Mutations in a minibinder against a Bacteriovoracales response regulator

The target is a response regulator receiver domain protein from Bacteriovoracales.

Target sequence: MNILVVDDEKMITDALQLILKNSNNKDKITVSTNGEDAFRRMKETTYDIVVIDINMPEINGLTLVKKIRNEINYTPEILMISGNFTPENVQIASDFNIQYTLAKPFNAQKFLEKIETVKKHLSKVKRAS

Starting binder sequence: PSEEEFYKVLEELLELYRKYKGFNPESEELLREAMYLFLKNKGYSEEKIEIAKKKIEKIKKEN

The two are predicted to dock like this:
């Protein structure tokens, strides 16, 4: 699977990249530290899963999610990460059909479990469609 | 994996950890977990991973 990880904290993208490479050697992992770069990459390459931290300073993750759903010609599964899931952010995620969230703080096992849940859903969607 | 390769990889990981030490305790814990999993996935022995843990804990305690 092609997985894009978007977080403005380089420490987080480095850590998640290490974790994801540990789980499955068939996955291709790409990291991006800003929303503009992430959006450009999504227009150039099809991603199955996009992991987005919504608390980015310049183009926040919610703005990126909106751009993805409005402008990208395929539909990746999106895992939203935040240290601050407010009722407003939850409603926005629902409005853009984001089914997967992960609250900070999390450990490597919790992150991997969430990714595996998304992968299982992708397998069901392909079979149902 | 060779012992020479292990110490080269470990030095790179330690440099990465020093770069981020002191920024965010929760993210630092995640990074430490990721480093240990990475070494384990590359096939290094528990002895080698314990060496890495000791060096990282020493850096963590440097204030």
């Amino acid at each position: 699977m092609n997985i894009l990880v978007v977080d403005d904290e380089k420490m987080i993208t480095d850590a998640l990249q290490l974790i994801l490479k540990n789980s499955n050697n068939k996955d291709k992992i790409t990291v991006s530290t800003n929303g503009e770069d992430a959006f450009r990459r999504m227009k150039e390459t099809t991603y199955d899963i996009v992991v987005i931290d919504i608390n980015m300073p310049e183009i926040n993750g919610l703005t990126l999610v909106k751009k993805i759903r409005n402008e990208i010609n395929y539909t990746p599964e999106i895992l939203m990460i935040s240290g601050n899931f407010t009722p407003e952010n939850v409603q926005i995620a629902s409005d853009f059909n984001i089914q997967y969230t992960l609250a900070k703080p999390f450990n490597a096992q919790k992150f991997l479990e969430k990714i595996e849940t998304v992968k299982k859903h992708l397998s069901k969607v392909k079979r149902a469609s | 994996p060779s012992e020479e390769e292990f110490y080269k990889v470990l030095e790179e990981l330690l440099e990465l950890y020093r770069k981020y030490k002191g920024f965010n305790p929760e993210s630092e814990e995640l990074l430490r977990e990721a480093m240990y999993l990475f070494l384990k996935n590359k096939g290094y022995s528990e002895e080698k991973i314990e060496i890495a843990k000791k060096k990282i804990e020493k850096i963590k305690k440097e204030n």

All structures and binding effects described here are computed, not measured.

(1) Y20F, N24G, E26D and L30N together are predicted to strongly destabilize the complex relative to the parent sequence (the best design so far, initially the starting binder). In the parent, Tyr20 hydrogen-bonds to target Asp14, and Leu30 lies against target Ala15, Phe106, Asn107 and Ala108. Removing that hydroxyl and making position 30 polar may both be costly, but the candidate has no reliable binding mode to inspect. The parent is kept.

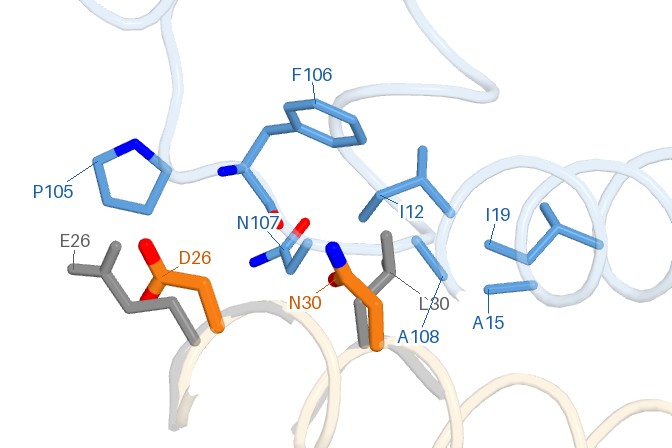
L30N and E26D overlaid on the earlier pose near target Ala15, Pro105 and Phe106, with old side chains gray, new ones orange and target residues blue. Dashes in these pictures mark polar contacts in a single prediction; the text follows the consensus of the predictions, so the two can differ.

(2) The combination E26F, S27T, E28D and L30I is expected to hurt. Binder Ser27 and Glu28 normally contact target Met11, and their replacements, like isoleucine at 30, are less suited to a helix. This could disturb binder helix 2, although the candidate's placement is too uncertain to tell.

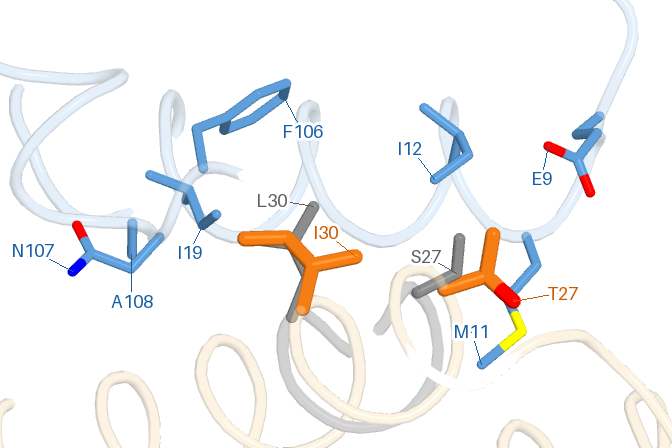
L30I and S27T near target Met11, Ile12 and Phe106.

(3) Pairing N24Q with E33K is predicted to destabilize the complex. Binder Asn24 only grazes target Met11, whereas Glu33 rests on target Asn107 and hydrogen-bonds to the backbone of Ala108. Lysine cannot accept a hydrogen bond, a plausible cause that remains unconfirmed without a dependable model.

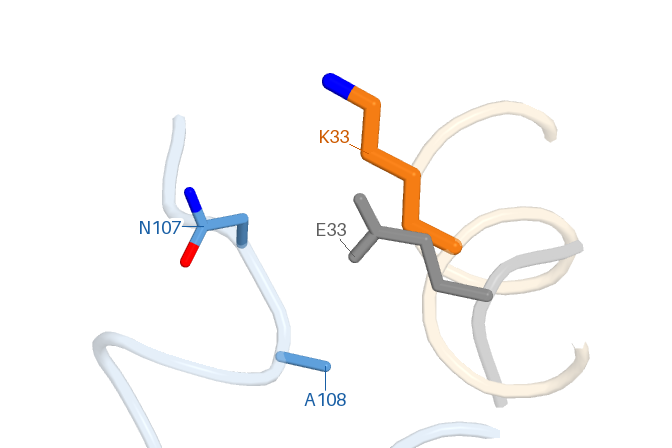
E33K beside target Asn107 and Ala108.

(4) F38M alone is expected to hurt. The parent's Phe38 covers target Leu18, while the methionine candidate cannot be placed with confidence. A flexible chain may be a poor substitute for a broad, rigid ring here.

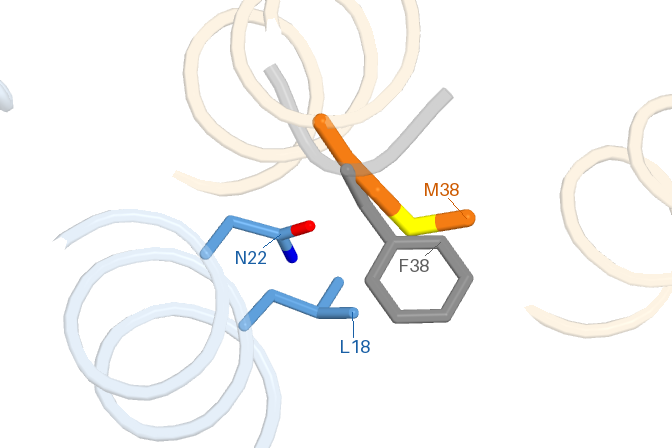
F38M beside target Leu18 and Asn22.

(5) F23Q is predicted to greatly stabilize the complex, and this candidate becomes the parent sequence. Phe23, in a binder loop, leans on target Met11, which Gln23 hardly reaches. Reduced contact does not explain the gain; the loop may simply settle better with a polar residue.

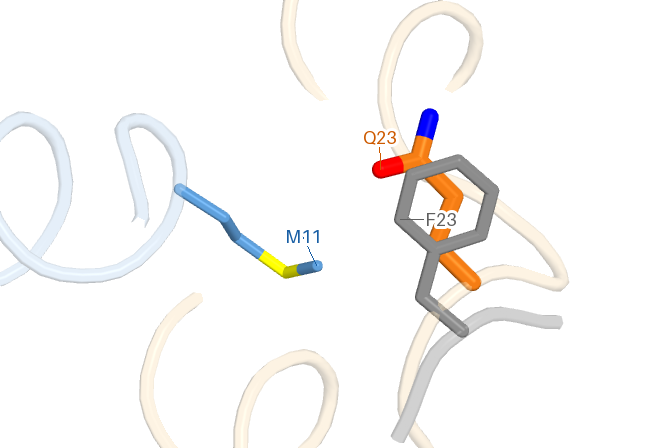
F23Q beside target Met11.

(6) E26K with I51E is expected to help, and both mutations carry forward. Binder Glu26 brushes target Pro105, but Lys26 has no persistent partner, and position 51 in helix 3 has none before or after. The contacts leave the benefit unexplained.

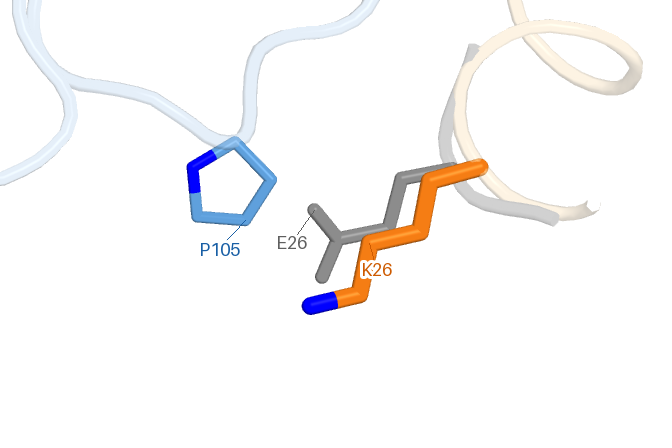
E26K near target Pro105.

(7) S27T, E28D, L30K and N41D are jointly predicted to destabilize the complex severely. In the current parent, Ser27 hydrogen-bonds to target Glu9 and fits against Met11 and Ile12, where threonine could be crowded. Lys30 would also bring charge to the largely nonpolar patch around target Ala15 and Phe106. No trustworthy pose emerges to test either idea.

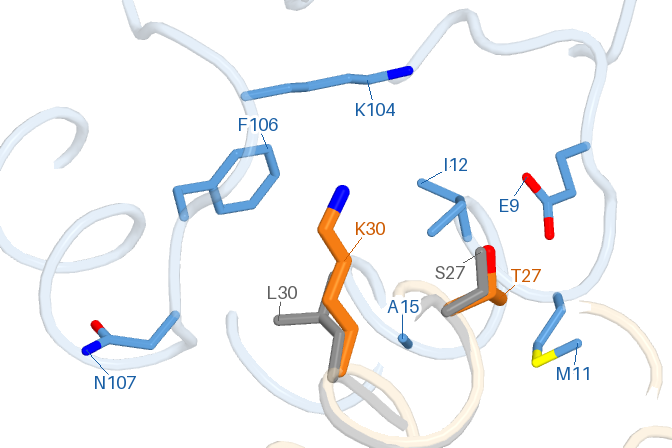
L30K and S27T overlaid on the earlier pose near target Glu9, Met11 and Phe106.

(8) The candidate carrying L30F, L31N, E33D and N41R is expected to hurt considerably, and its position on the target is unresolved. Binder Leu31 ordinarily covers target Met11 and Ala15, a surface ill suited to polar asparagine. Phe30 may also be too bulky, and Asp33 too short to reach the backbone of target Ala108.

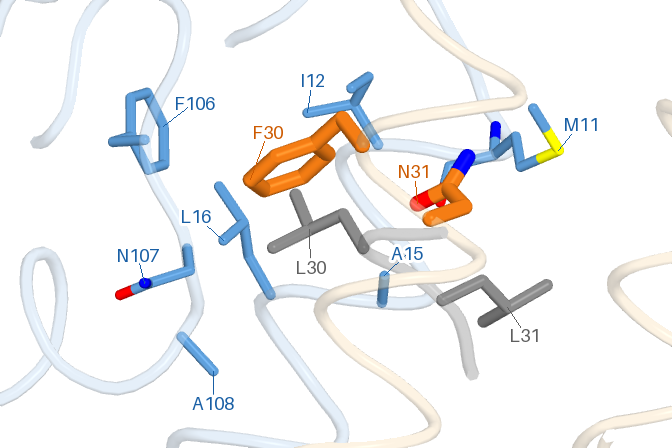
L30F and L31N near target Met11, Ala15 and Phe106.

(9) With Q23E, L31S, E33V and F38E, the prediction is a strongly destabilized complex with no well-defined arrangement. The binder gives up nonpolar side chains facing target Met11 and Leu18, along with the group that hydrogen-bonds to target Ala108. Any of these losses could contribute.

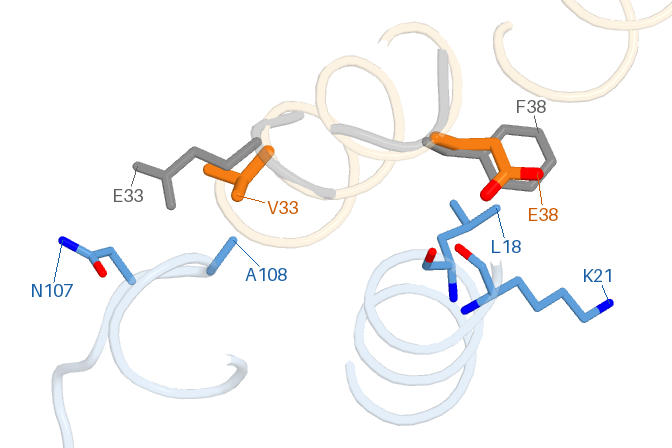
F38E and E33V overlaid on the earlier pose near target Leu18, Lys21 and Ala108.

(10) F38Y is predicted to leave stability essentially unchanged, so the parent stays. Binder Tyr38 contacts target Leu18 and Lys21 just as Phe38 now does. The ring appears to be what counts, with the hydroxyl merely tolerated.

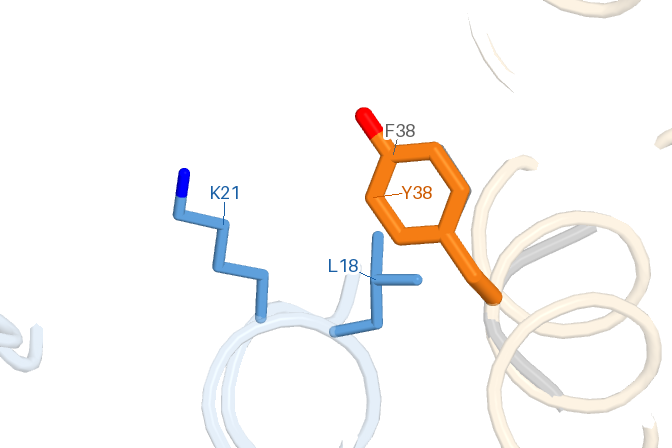
F38Y beside target Leu18 and Lys21.

(11) L16E is expected to hurt badly. Leu16 in binder helix 1 rests against target Asp14, so glutamate brings two negative charges together, and repulsion is the likely cause. Binder Leu13, Tyr20 and Leu37 also lose their packing with target Leu18, Asp14 and Ile19, respectively. New contacts from binder Lys26, Leu30 and Glu33 do not compensate.

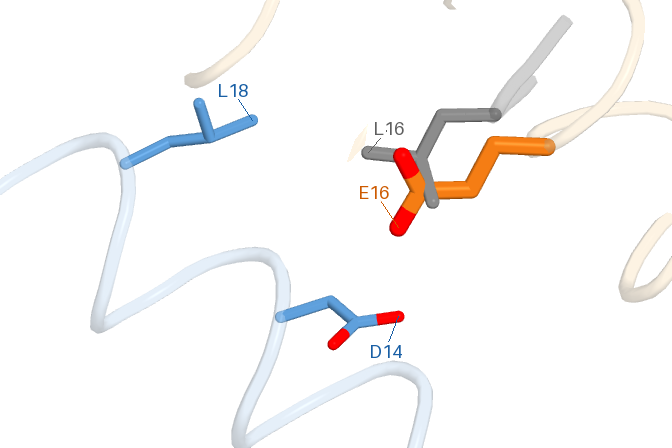
L16E near target Asp14 and Leu18.

(12) Combining E28F, L30V, E33Y and A34W is predicted to destabilize the complex substantially. Binder Ala34 nestles among target Ala15, Leu18 and Ile19, probably leaving no room for tryptophan. With three other contact residues changed and no credible pose, crowding is only one possible cause.

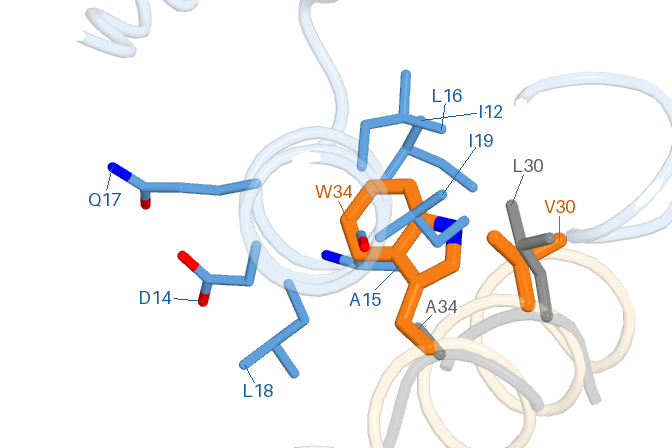
A34W and L30V overlaid on the earlier pose near target Ala15, Leu18 and Ile19.

(13) K26E plus F38Y is expected to hurt. Binder Glu26 gains contact with target Pro105, but Tyr38 keeps only target Leu18, losing Lys21, and binder Leu37 parts from target Ile19. Because F38Y alone is neutral, suspicion falls on position 26.

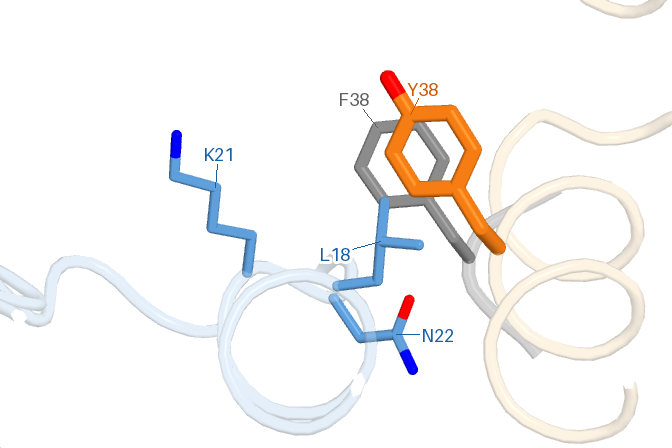
F38Y near target Leu18, Lys21 and Asn22.

(14) K26E by itself is predicted to destabilize the complex, suggesting that Lys26 contributes to the gain in candidate 6. Binder Glu26 lightly touches target Pro105, and binder Leu30 adds a contact with target Ile19. Neither accounts for the preference for lysine, which may reflect longer-range electrostatics or the binder's own fold.

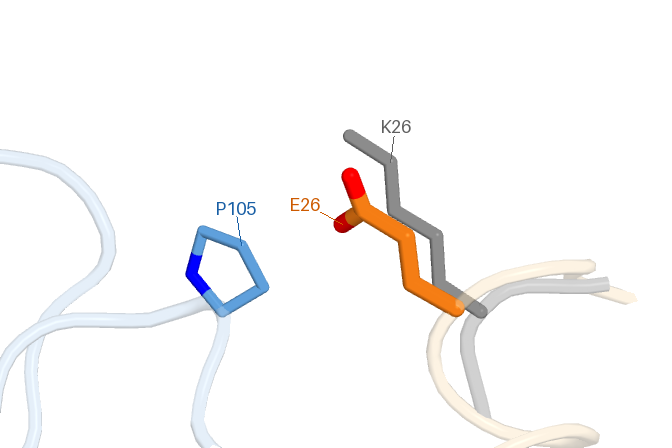
K26E near target Pro105.

(15) Together, N41F and I56V are expected to hurt. Binder Asn41 skims target Lys21, Asn22 and Ser23, whereas Phe41 presses on target Asn22 and Leu112, and binder Phe38 loses target Lys21. The new ring may disturb its neighbor, though an internal effect of Val56, which makes no steady target contact, is also possible.

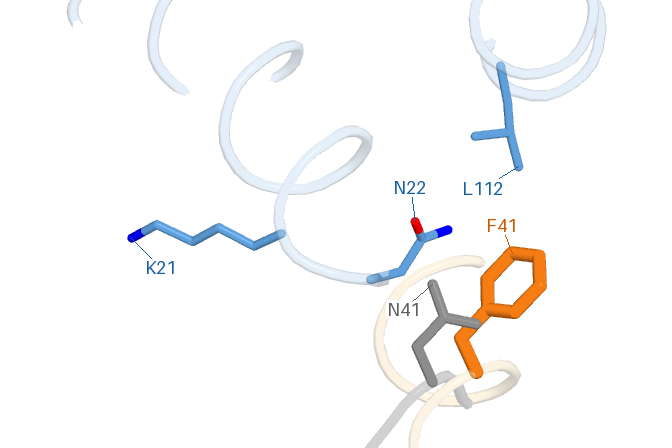
N41F near target Lys21, Asn22 and Leu112.

(16) The set N24R, E33W, A34M and N41Y is predicted to strongly destabilize the complex. The binder shifts, and its new contacts include an Arg24 salt bridge with target Glu9 and Tyr41 packing against target Gln109 and Leu112. However, binder Trp33 has no steady partner, Met34 only skims the target, and Ser27 loses its hydrogen bond to target Glu9. Added bulk may push helix 2 out of place, outweighing the peripheral gains.

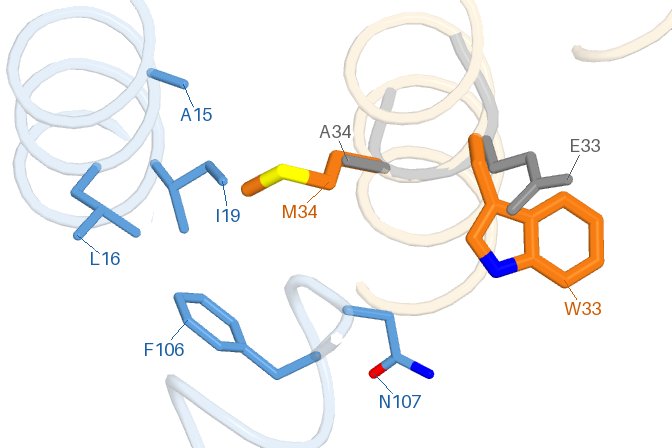
A34M and E33W near target Ala15, Ile19 and Asn107, with the old binder overlaid on the new pose.

(17) L13F with L37A is expected to hurt greatly. In the parent, Leu13 meets target Leu18 and Leu37 meets target Ile19. Enlarging one and shortening the other could spoil this hydrophobic fit, but the model is too uncertain to show how.

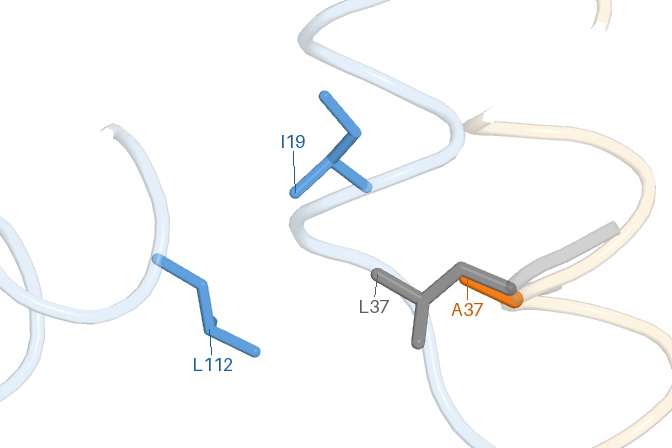
L37A overlaid on the earlier pose near target Ile19 and Leu112.

(18) L31M is predicted to destabilize the complex sharply. Binder Met31 retains leucine's contacts with target Met11 and Ala15 and extends to Asp14, while binder Leu37 loses target Ile19. The longer chain may unseat helix 2, so shape seems to matter here as well as hydrophobicity.

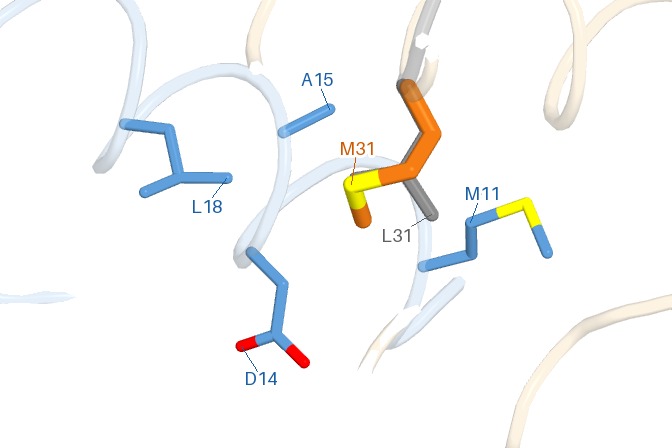
L31M near target Met11, Asp14 and Ala15.

(19) V9E, E29K, F38Y and K61N together are expected to help, and all four are retained. Binder Tyr38 preserves the contacts with target Leu18 and Lys21, while the other three positions have no lasting target contact before or after. Since F38Y alone is neutral, changes to the binder's surface may be responsible, but no single mutation can be credited.

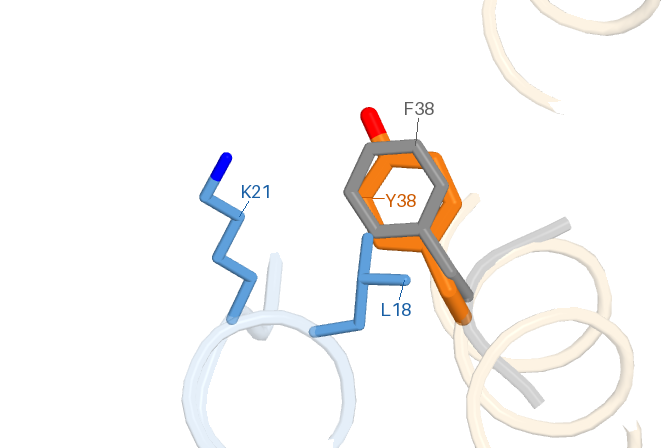
F38Y beside target Leu18 and Lys21.

Candidate 19 is the best design overall, carrying V9E, F23Q, E26K, E29K, F38Y, I51E and K61N. Its interface is modelled with confidence, and it is predicted to form a much more stable complex than the starting binder.

Final binder sequence: PSEEEFYKELEELLELYRKYKGQNPKSEKLLREAMYLYLKNKGYSEEKIEEAKKKIEKIKNEN

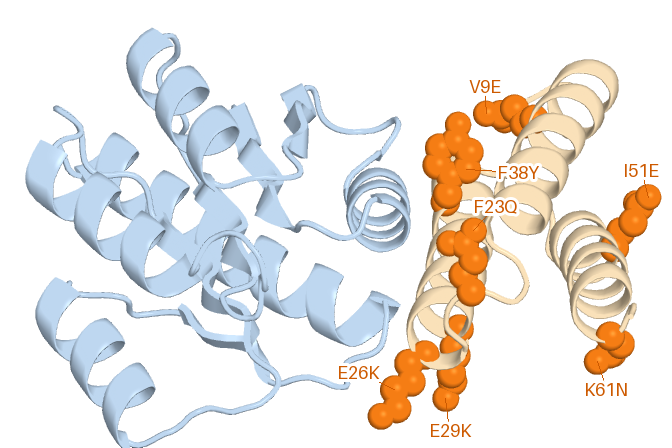
The final complex, with the target pale blue, the binder pale orange and side chains that differ from the start as orange spheres.

The predictions favor a binder whose helix 2 fits closely against the nonpolar surface of target Met11, Ala15, Leu18 and Ile19. The best design uses leucines at 13, 30, 31 and 37, a small alanine at 34, and an aromatic ring at 38, where phenylalanine serves as well as tyrosine. Around this core, binder Tyr20, Ser27 and Glu33 hydrogen-bond to target Asp14, Glu9 and the Ala108 backbone, respectively, and binder Glu28 lies against target Met11. Support for most of these choices comes from combined mutations, so their individual importance is uncertain.

At the edges, the predictions prefer glutamine to phenylalanine at binder position 23 and lysine to glutamate at 26. They disfavor a negative charge at 16, next to target Asp14, and methionine at 31 or 38. More tentatively, they argue against polar residues at 30 and 31 and against added bulk at 33, 34 and 41. The predicted gains come from changing peripheral residues while preserving the core's fit.